Tuning a nanobody against the protease ATP23

A binder at this site on ATP23, a mitochondrial inner membrane protease from Taphrinales, must solve a problem of mixed chemistry. Charged side chains, aromatic rings and exposed backbone lie close together, and burying a polar group without a partner costs energy. All structures and outcomes here are computed, and no affinity has been measured.

Target sequence: MNPTGSPLEDYKKLSSFDQWLLSMNCLVGRASPNEQQQYRAWRDETYAQPMLDRCNKSRDFLLSSSPGVLFMLKELDKVGCGMTTEQITCGPCLSQKGGFHPDRGIRLCSNQATAQAEVEKTLMHELVHAFDRCRFKVDWRNPKHHACSEIRAASLSGECGWWREYKAGNTGVTGIARHHQACVRRRAARAVAANPAVKNLDEATFLVNSVFDSCFQDTRPFERIY

Starting nanobody: QVQLQESGGGLVQAGGSLRLSCAVSGSTFSINEYGWYRQAPGKQREFVASIFTIGVTNYRDSVKGRFTISRDNAKNTVYLQMNSLKPEDTAVYYCNAADPNYGGGSFWEAYWGQGTQVTVSS

In silico complex, binder last:
């Protein structure tokens, strides 16, 4: 039987004891998907301002102090698409960690990534999309364009855990390199599967694999020799 | 589809006040955020204020304490109260609504109004 109200309203209808019990079940991993959704809705409403404030503080720190973020901002400025602090905003999102829109800028999802390191990876991911839009005129409706930008963003953002290995030039077929590429393929396929022109995850995976080698090897703007 | 219609712009002397309105129509079930952006001639569009459907607000630093964003759910209207206006606030102001789930996790869809001119004379 499906609830007909919002998850938040369903949570508020519970007794105080049932609210407490639901919260405990979420902490110990016994909550159903519906119960988890109700708890998340309550958490997001209750802590919305603290999460927003934390995201804003993380953003401000990253814009002033993160070498990767500062590098990407400089490279965007060089190609004529510089971004200001006002184009990088925090706010709650339904399920994603962030997003990029050419006219609105970058969104950092305050309720989906709270640790500064995760916010940094998200910001780097979206900065790669901004660079791709600016330099390559990416058409997001074209699934191959979408796949290429997602491969590049997942690879260059550090979200697959291999940033320092990239800087050291360690790109061999070691277990580390294989694990990194598997992570990039998986994350890119999941993102492409949400494209309206893509039928399912299998098609998304095929598309990602079809452009992987060329897009993964394209590390711009990081094409420095050291 | 979401449609946004701004009103309330005009000419005002520095130190004065204006209230902008944004009438929202269409299918809004997926919208989680409404906001105001502005664009002066020759400049990029910049964030001014936003309000999320859960009630929290966010402001550009230069307008904190002077501008207030609010929403009337019954009238499906978003407001921007602008007090202590300065010449640098002169711009076309755009209402915005955001659907964060469009196109998956890589980007989101935004709907824009046509804009309303605000001019602050010195």

Both chains are numbered sequentially, without an antibody numbering scheme. Every substitution is in the binder and is made on the best design so far.

Round 1 sets Ser106→Met, in CDR3, against the starting design, and predicted binding is a tie. Serine hydrogen-bonds to the target's His146 and Glu150, whereas methionine lies against its His129, Trp140 and His146. Nonpolar contact may roughly repay the lost bonds. The starting design stays.

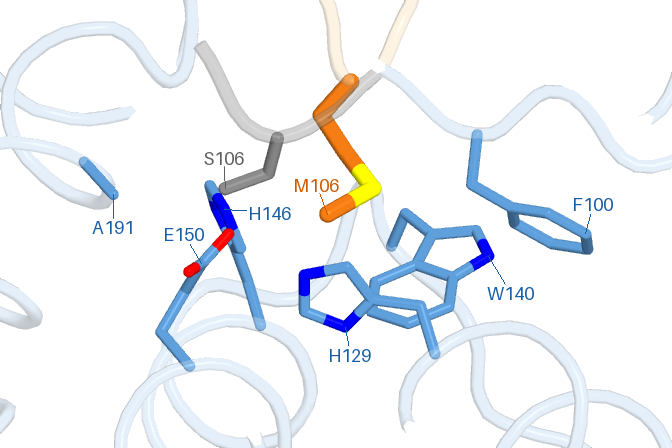
Ser106→Met near target His129, Trp140, His146 and Glu150, with the old side chain gray, the new one orange and target residues blue. These views use one predicted model apiece and draw its polar contacts as dashes; the discussion ignores those that don't recur across predictions.

Should round 2's Phe52→Tyr/Asn96→Arg/Gly104→Asp/Ser106→Pro be adopted, the target is predicted to be held far more weakly. No reliable pose emerges, and the set is dropped. Asn96 hydrogen-bonds to the target's Arg104, so an arginine there could bring like charges together, although any of the substitutions may be responsible.

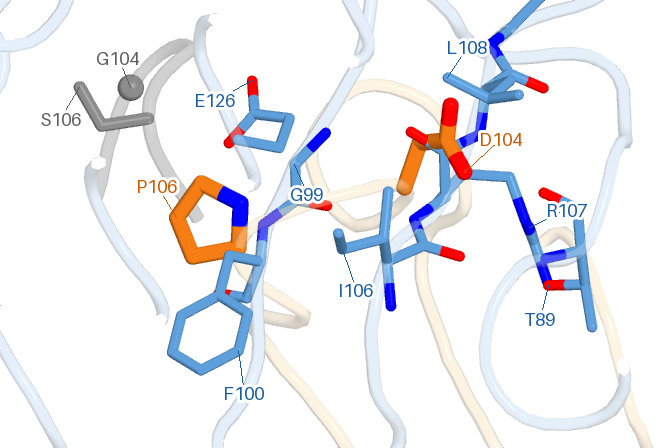
Ser106→Pro and Gly104→Asp overlaid on the earlier pose, with target Gly99, Phe100, Arg107 and Glu126.

Carrying Phe52→Gln/Trp108→Leu/Ala110→Ile, the round 3 binder is predicted to bind far worse than the starting design, which is kept. The variant cannot be placed with confidence. Phe52 in CDR2 covers the target's Gly91 and Pro92, while Trp108 in CDR3 spreads over its Gly99, Phe100, His101, Arg104 and Arg107. Losing both broad rings is a plausible cause.

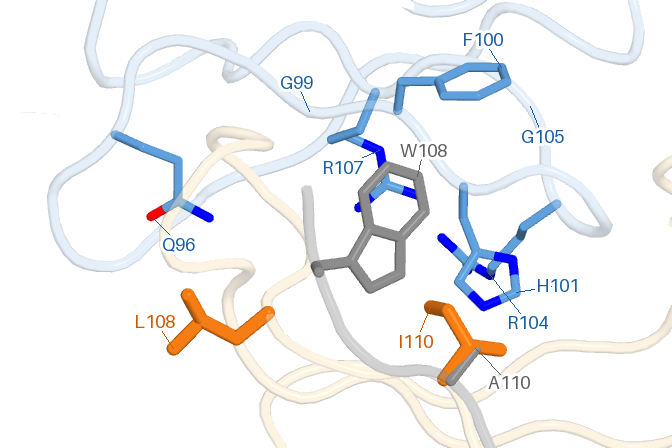
Trp108→Leu and Ala110→Ile overlaid on the earlier pose, with target Phe100, His101, Arg104 and Arg107.

Once Gly105→Pro is made in round 4, the modelled interaction is strengthened. Glycine only grazes the target, but proline rests against its Phe100, His129 and Trp140. The ring adds nonpolar surface and probably stiffens CDR3, apparently outweighing the loss of the binder's Ser106 hydrogen bonds. This becomes the best design so far.

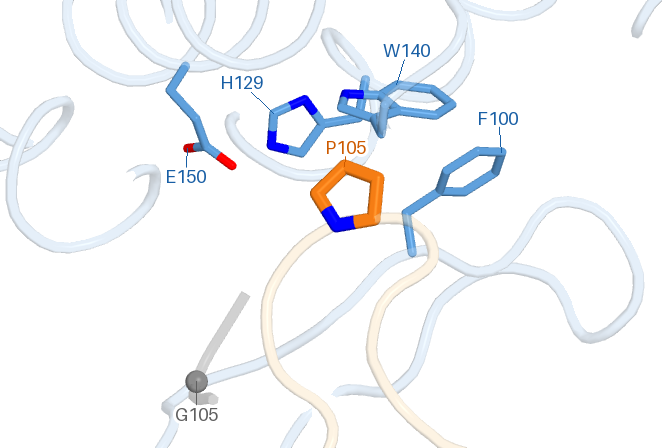
Gly105→Pro, with the old binder overlaid on the new pose, beside target Phe100, His129 and Trp140.

In round 5, Asn101→Asp/Gly103→Lys/Trp108→Phe/Ala110→Ser ties with the best design so far in predicted binding and is not kept. Aspartate retains asparagine's contact with the target's Leu94. Phenylalanine still meets the target's His101, trading its Phe100 for Arg104, while the lysine and serine make only glancing contact. A smaller aromatic ring seems tolerable at 108, at least in this company.

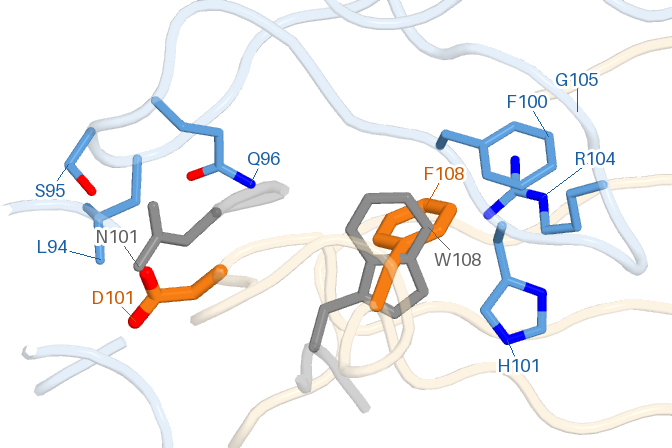
Trp108→Phe and Asn101→Asp with target Leu94, Phe100, His101 and Arg104.

Should Val56→Asn be adopted in round 6, the predicted hold on the target becomes far weaker, with no dependable pose. Valine in CDR2 sits against Ala48 and Gln49 of a target helix. An amide of similar size probably gives up water there without finding good partners. Valine stays.

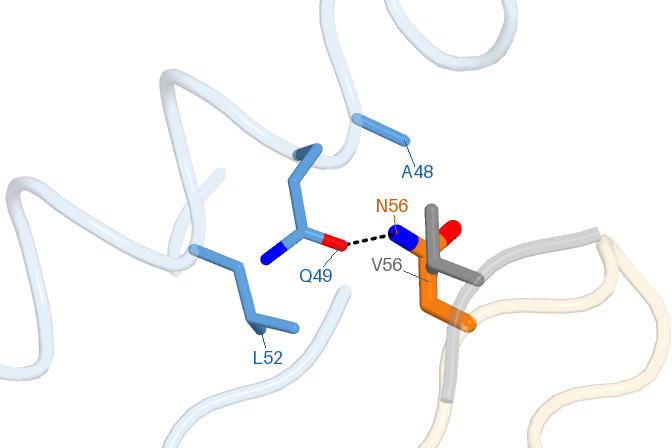
Val56→Asn beside target Ala48, Gln49 and Leu52.

Carrying Val56→Leu/Asn101→Asp/Glu109→Asn, the round 7 binder is predicted to bind better than the best design so far, and replaces it. Leucine keeps valine's contacts and also reaches the target's Leu52 and Pro92. Asp101 merely brushes the target's Leu94, and position 109 makes no lasting contact before or after. Fuller hydrophobic packing is the likeliest explanation, though leucine is not tested alone.

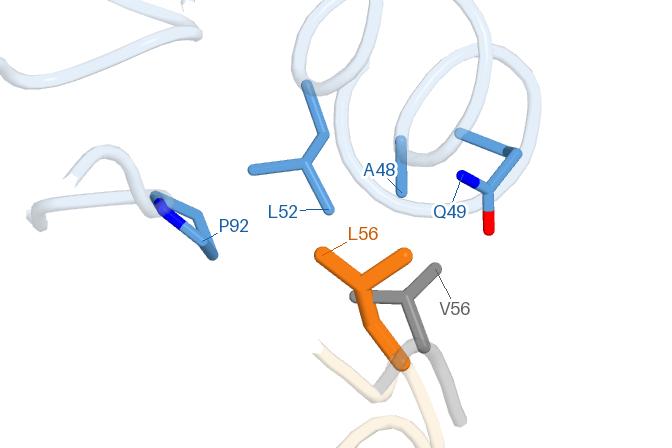
Val56→Leu with target Ala48, Gln49, Leu52 and Pro92.

Once Leu56→Asp/Ala98→Trp/Pro100→Ser/Tyr102→His is made in round 8, the predicted interaction is severely undermined. No credible complex forms in the model, and the set is discarded. Aspartate puts a charge where leucine fills a largely nonpolar patch, echoing round 6. Replacing Tyr102, which leans on the target's Arg107, or adding bulk at 98 could also contribute.

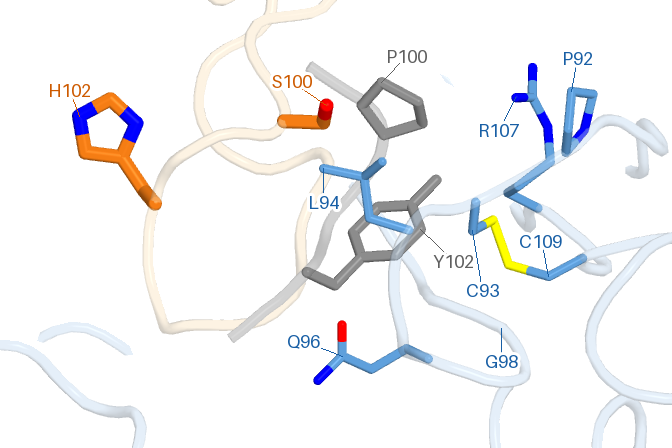
Tyr102→His and Pro100→Ser overlaid on the earlier pose, with target Cys93, Leu94 and Arg107.

Round 9 compares Ile54→Ser/Pro100→Ile/Gly104→Ser/Ser106→Met with the best design so far, and the predicted advantage goes to the variant, which is carried forward. Met106 adds the target's His129 to the Trp140 contact that serine had. Ser54 makes no persistent contact, and Ile100 and Ser104 touch only lightly. Methionine tied in round 1, but it now has no serine hydrogen bonds to displace. That may matter, although the gain belongs to the whole set.

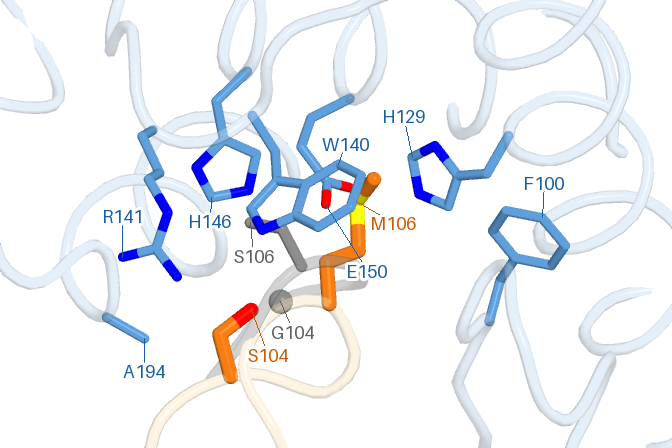
Ser106→Met and Gly104→Ser with target His129, Trp140 and Ala194.

Should round 10's Thr57→Val/Asp101→Ser/Phe107→Thr be adopted, the target is expected to be held more weakly. Position 57 remains marginal. Asp101 by now nestles against the target's Cys93 and Leu94 and hydrogen-bonds to the Leu94 backbone, while Phe107 contacts its Trp140, Arg141, His146, Asn195 and Pro196. Both shorter replacements lose these contacts, which probably explains the decline. The set is rejected.

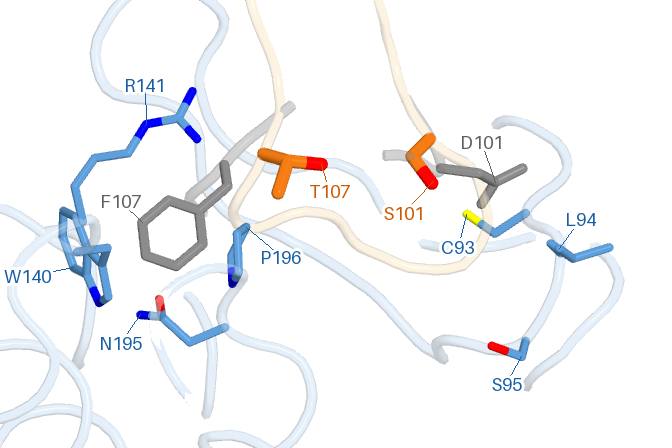
Phe107→Thr and Asp101→Ser with target Cys93, Leu94, Trp140, Arg141 and Pro196.

Carrying Phe52→Ser/Asn58→Val/Asn96→Met, the round 11 binder is predicted to bind far worse than the best design so far. It has no trustworthy pose and is set aside. The binder's Asn58 hydrogen-bonds to the target's Asn56 and Cys90 backbone, and its Asn96 to the target's Arg104. Nonpolar replacements are poorly suited to those bonds, and serine cannot cover the target's Pro92 as a ring does.

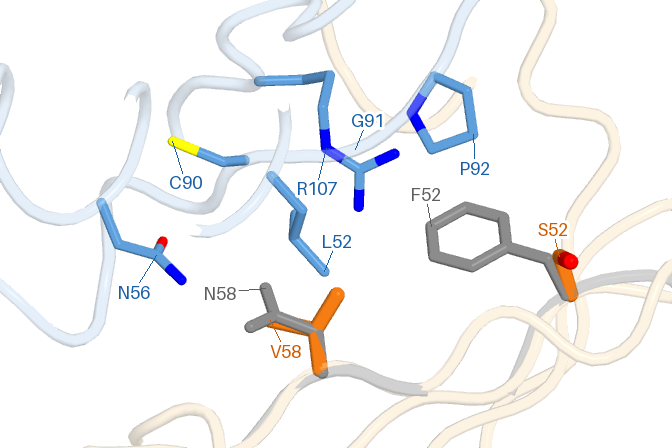
Phe52→Ser and Asn58→Val overlaid on the earlier pose, with target Asn56, Cys90, Gly91 and Pro92.

Once Asp101→Glu/Gly103→Tyr/Pro105→Asn/Phe107→Tyr is made in round 12, the modelled interaction is greatly weakened, so the set is dropped. Glutamate loses the bond to the target's Leu94 backbone, and asparagine trades proline's close fit against the target's Gln96, Gly98 and Gly99 for faint contacts. Tyr107 keeps only the target's Arg141. Tyr103 gains the target's Ala194 and Pro196, perhaps crowding Tyr107 out.

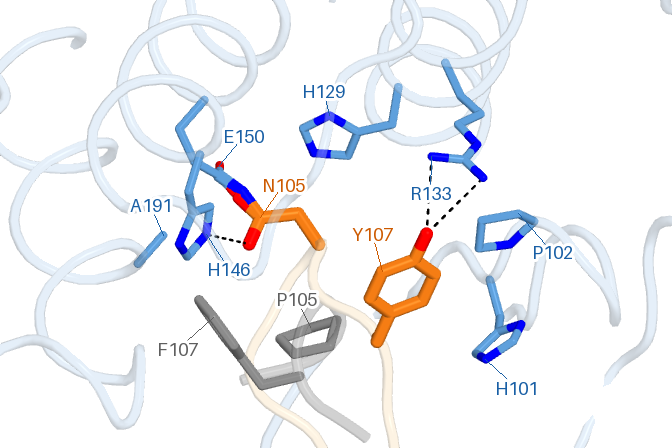
Pro105→Asn and Phe107→Tyr, with the old binder overlaid on the new pose, near target His129, His146 and Glu150.

Round 13 sets Glu33→Leu/Asn58→Gln/Gly103→Asn/Phe107→Ile against the best design so far, which keeps its place by a wide predicted margin. The variant's pose is uncertain. Leucine cannot form the salt bridges that Glu33 in CDR1 makes with the target's Arg104 and Arg107. Lengthening the amide at 58 and removing the ring at 107 may add to the damage.

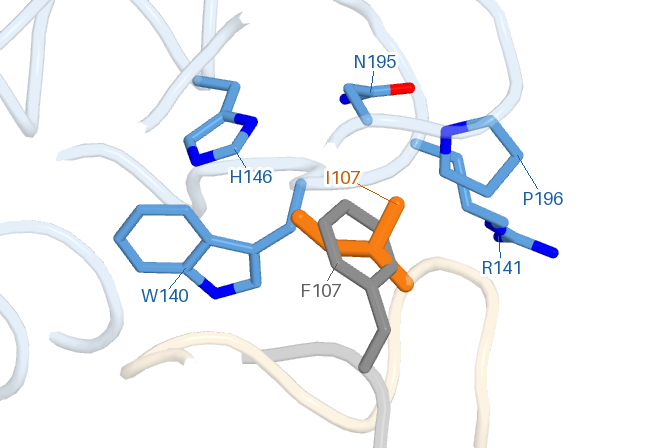
Phe107→Ile among target Trp140, Arg141, His146, Asn195 and Pro196.

Should Leu56→Tyr be adopted in round 14, the target is predicted to be held far more weakly, and no convincing pose is found. The space that leucine occupies among the target's Ala48, Gln49, Leu52 and Pro92 may be too tight for a rigid ring with a polar tip. Leucine stays.

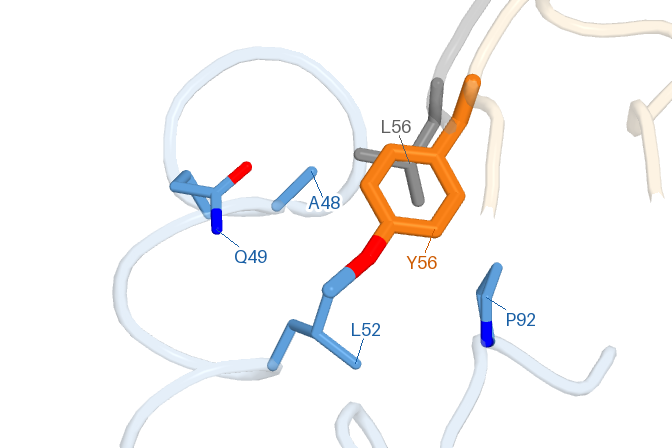
Leu56→Tyr with target Ala48, Gln49, Leu52 and Pro92.

The best design overall comes from round 9 and carries Ile54→Ser/Val56→Leu/Pro100→Ile/Asn101→Asp/Gly104→Ser/Gly105→Pro/Ser106→Met/Glu109→Asn. Its predicted binding is far better than the starting design's, with moderate confidence in the modelled interface.

Final nanobody: QVQLQESGGGLVQAGGSLRLSCAVSGSTFSINEYGWYRQAPGKQREFVASIFTSGLTNYRDSVKGRFTISRDNAKNTVYLQMNSLKPEDTAVYYCNAADIDYGSPMFWNAYWGQGTQVTVSS

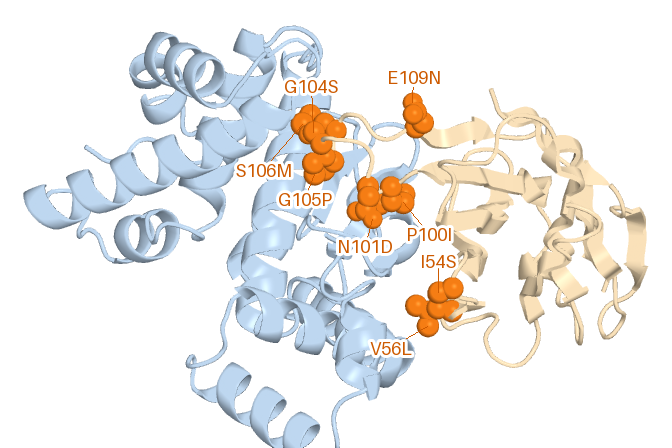
The final complex, with the target pale blue, the binder pale orange and side chains that differ from the start as orange spheres.

For this target, the predictions favor a medium-sized aliphatic side chain at binder position 56 and proline at 105, the positions with the clearest single-substitution evidence. They also favor keeping aromatic rings at 52, 107 and 108, with methionine at 106 against the target's His129 and Trp140. The binder's polar anchors are Glu33 facing the target's Arg104 and Arg107, Tyr37 and Asn96 bonding to that same Arg104, and Asn58 and Asp101 bonding to target backbone. Its framework adds Phe47 and Arg60 against the target's Glu86.

The predictions argue against polar or bulky residues at 56. More tentatively, because those substitutions come in groups, they argue against replacing Phe52 or Phe107 and against changing the length or polarity of the anchoring side chains.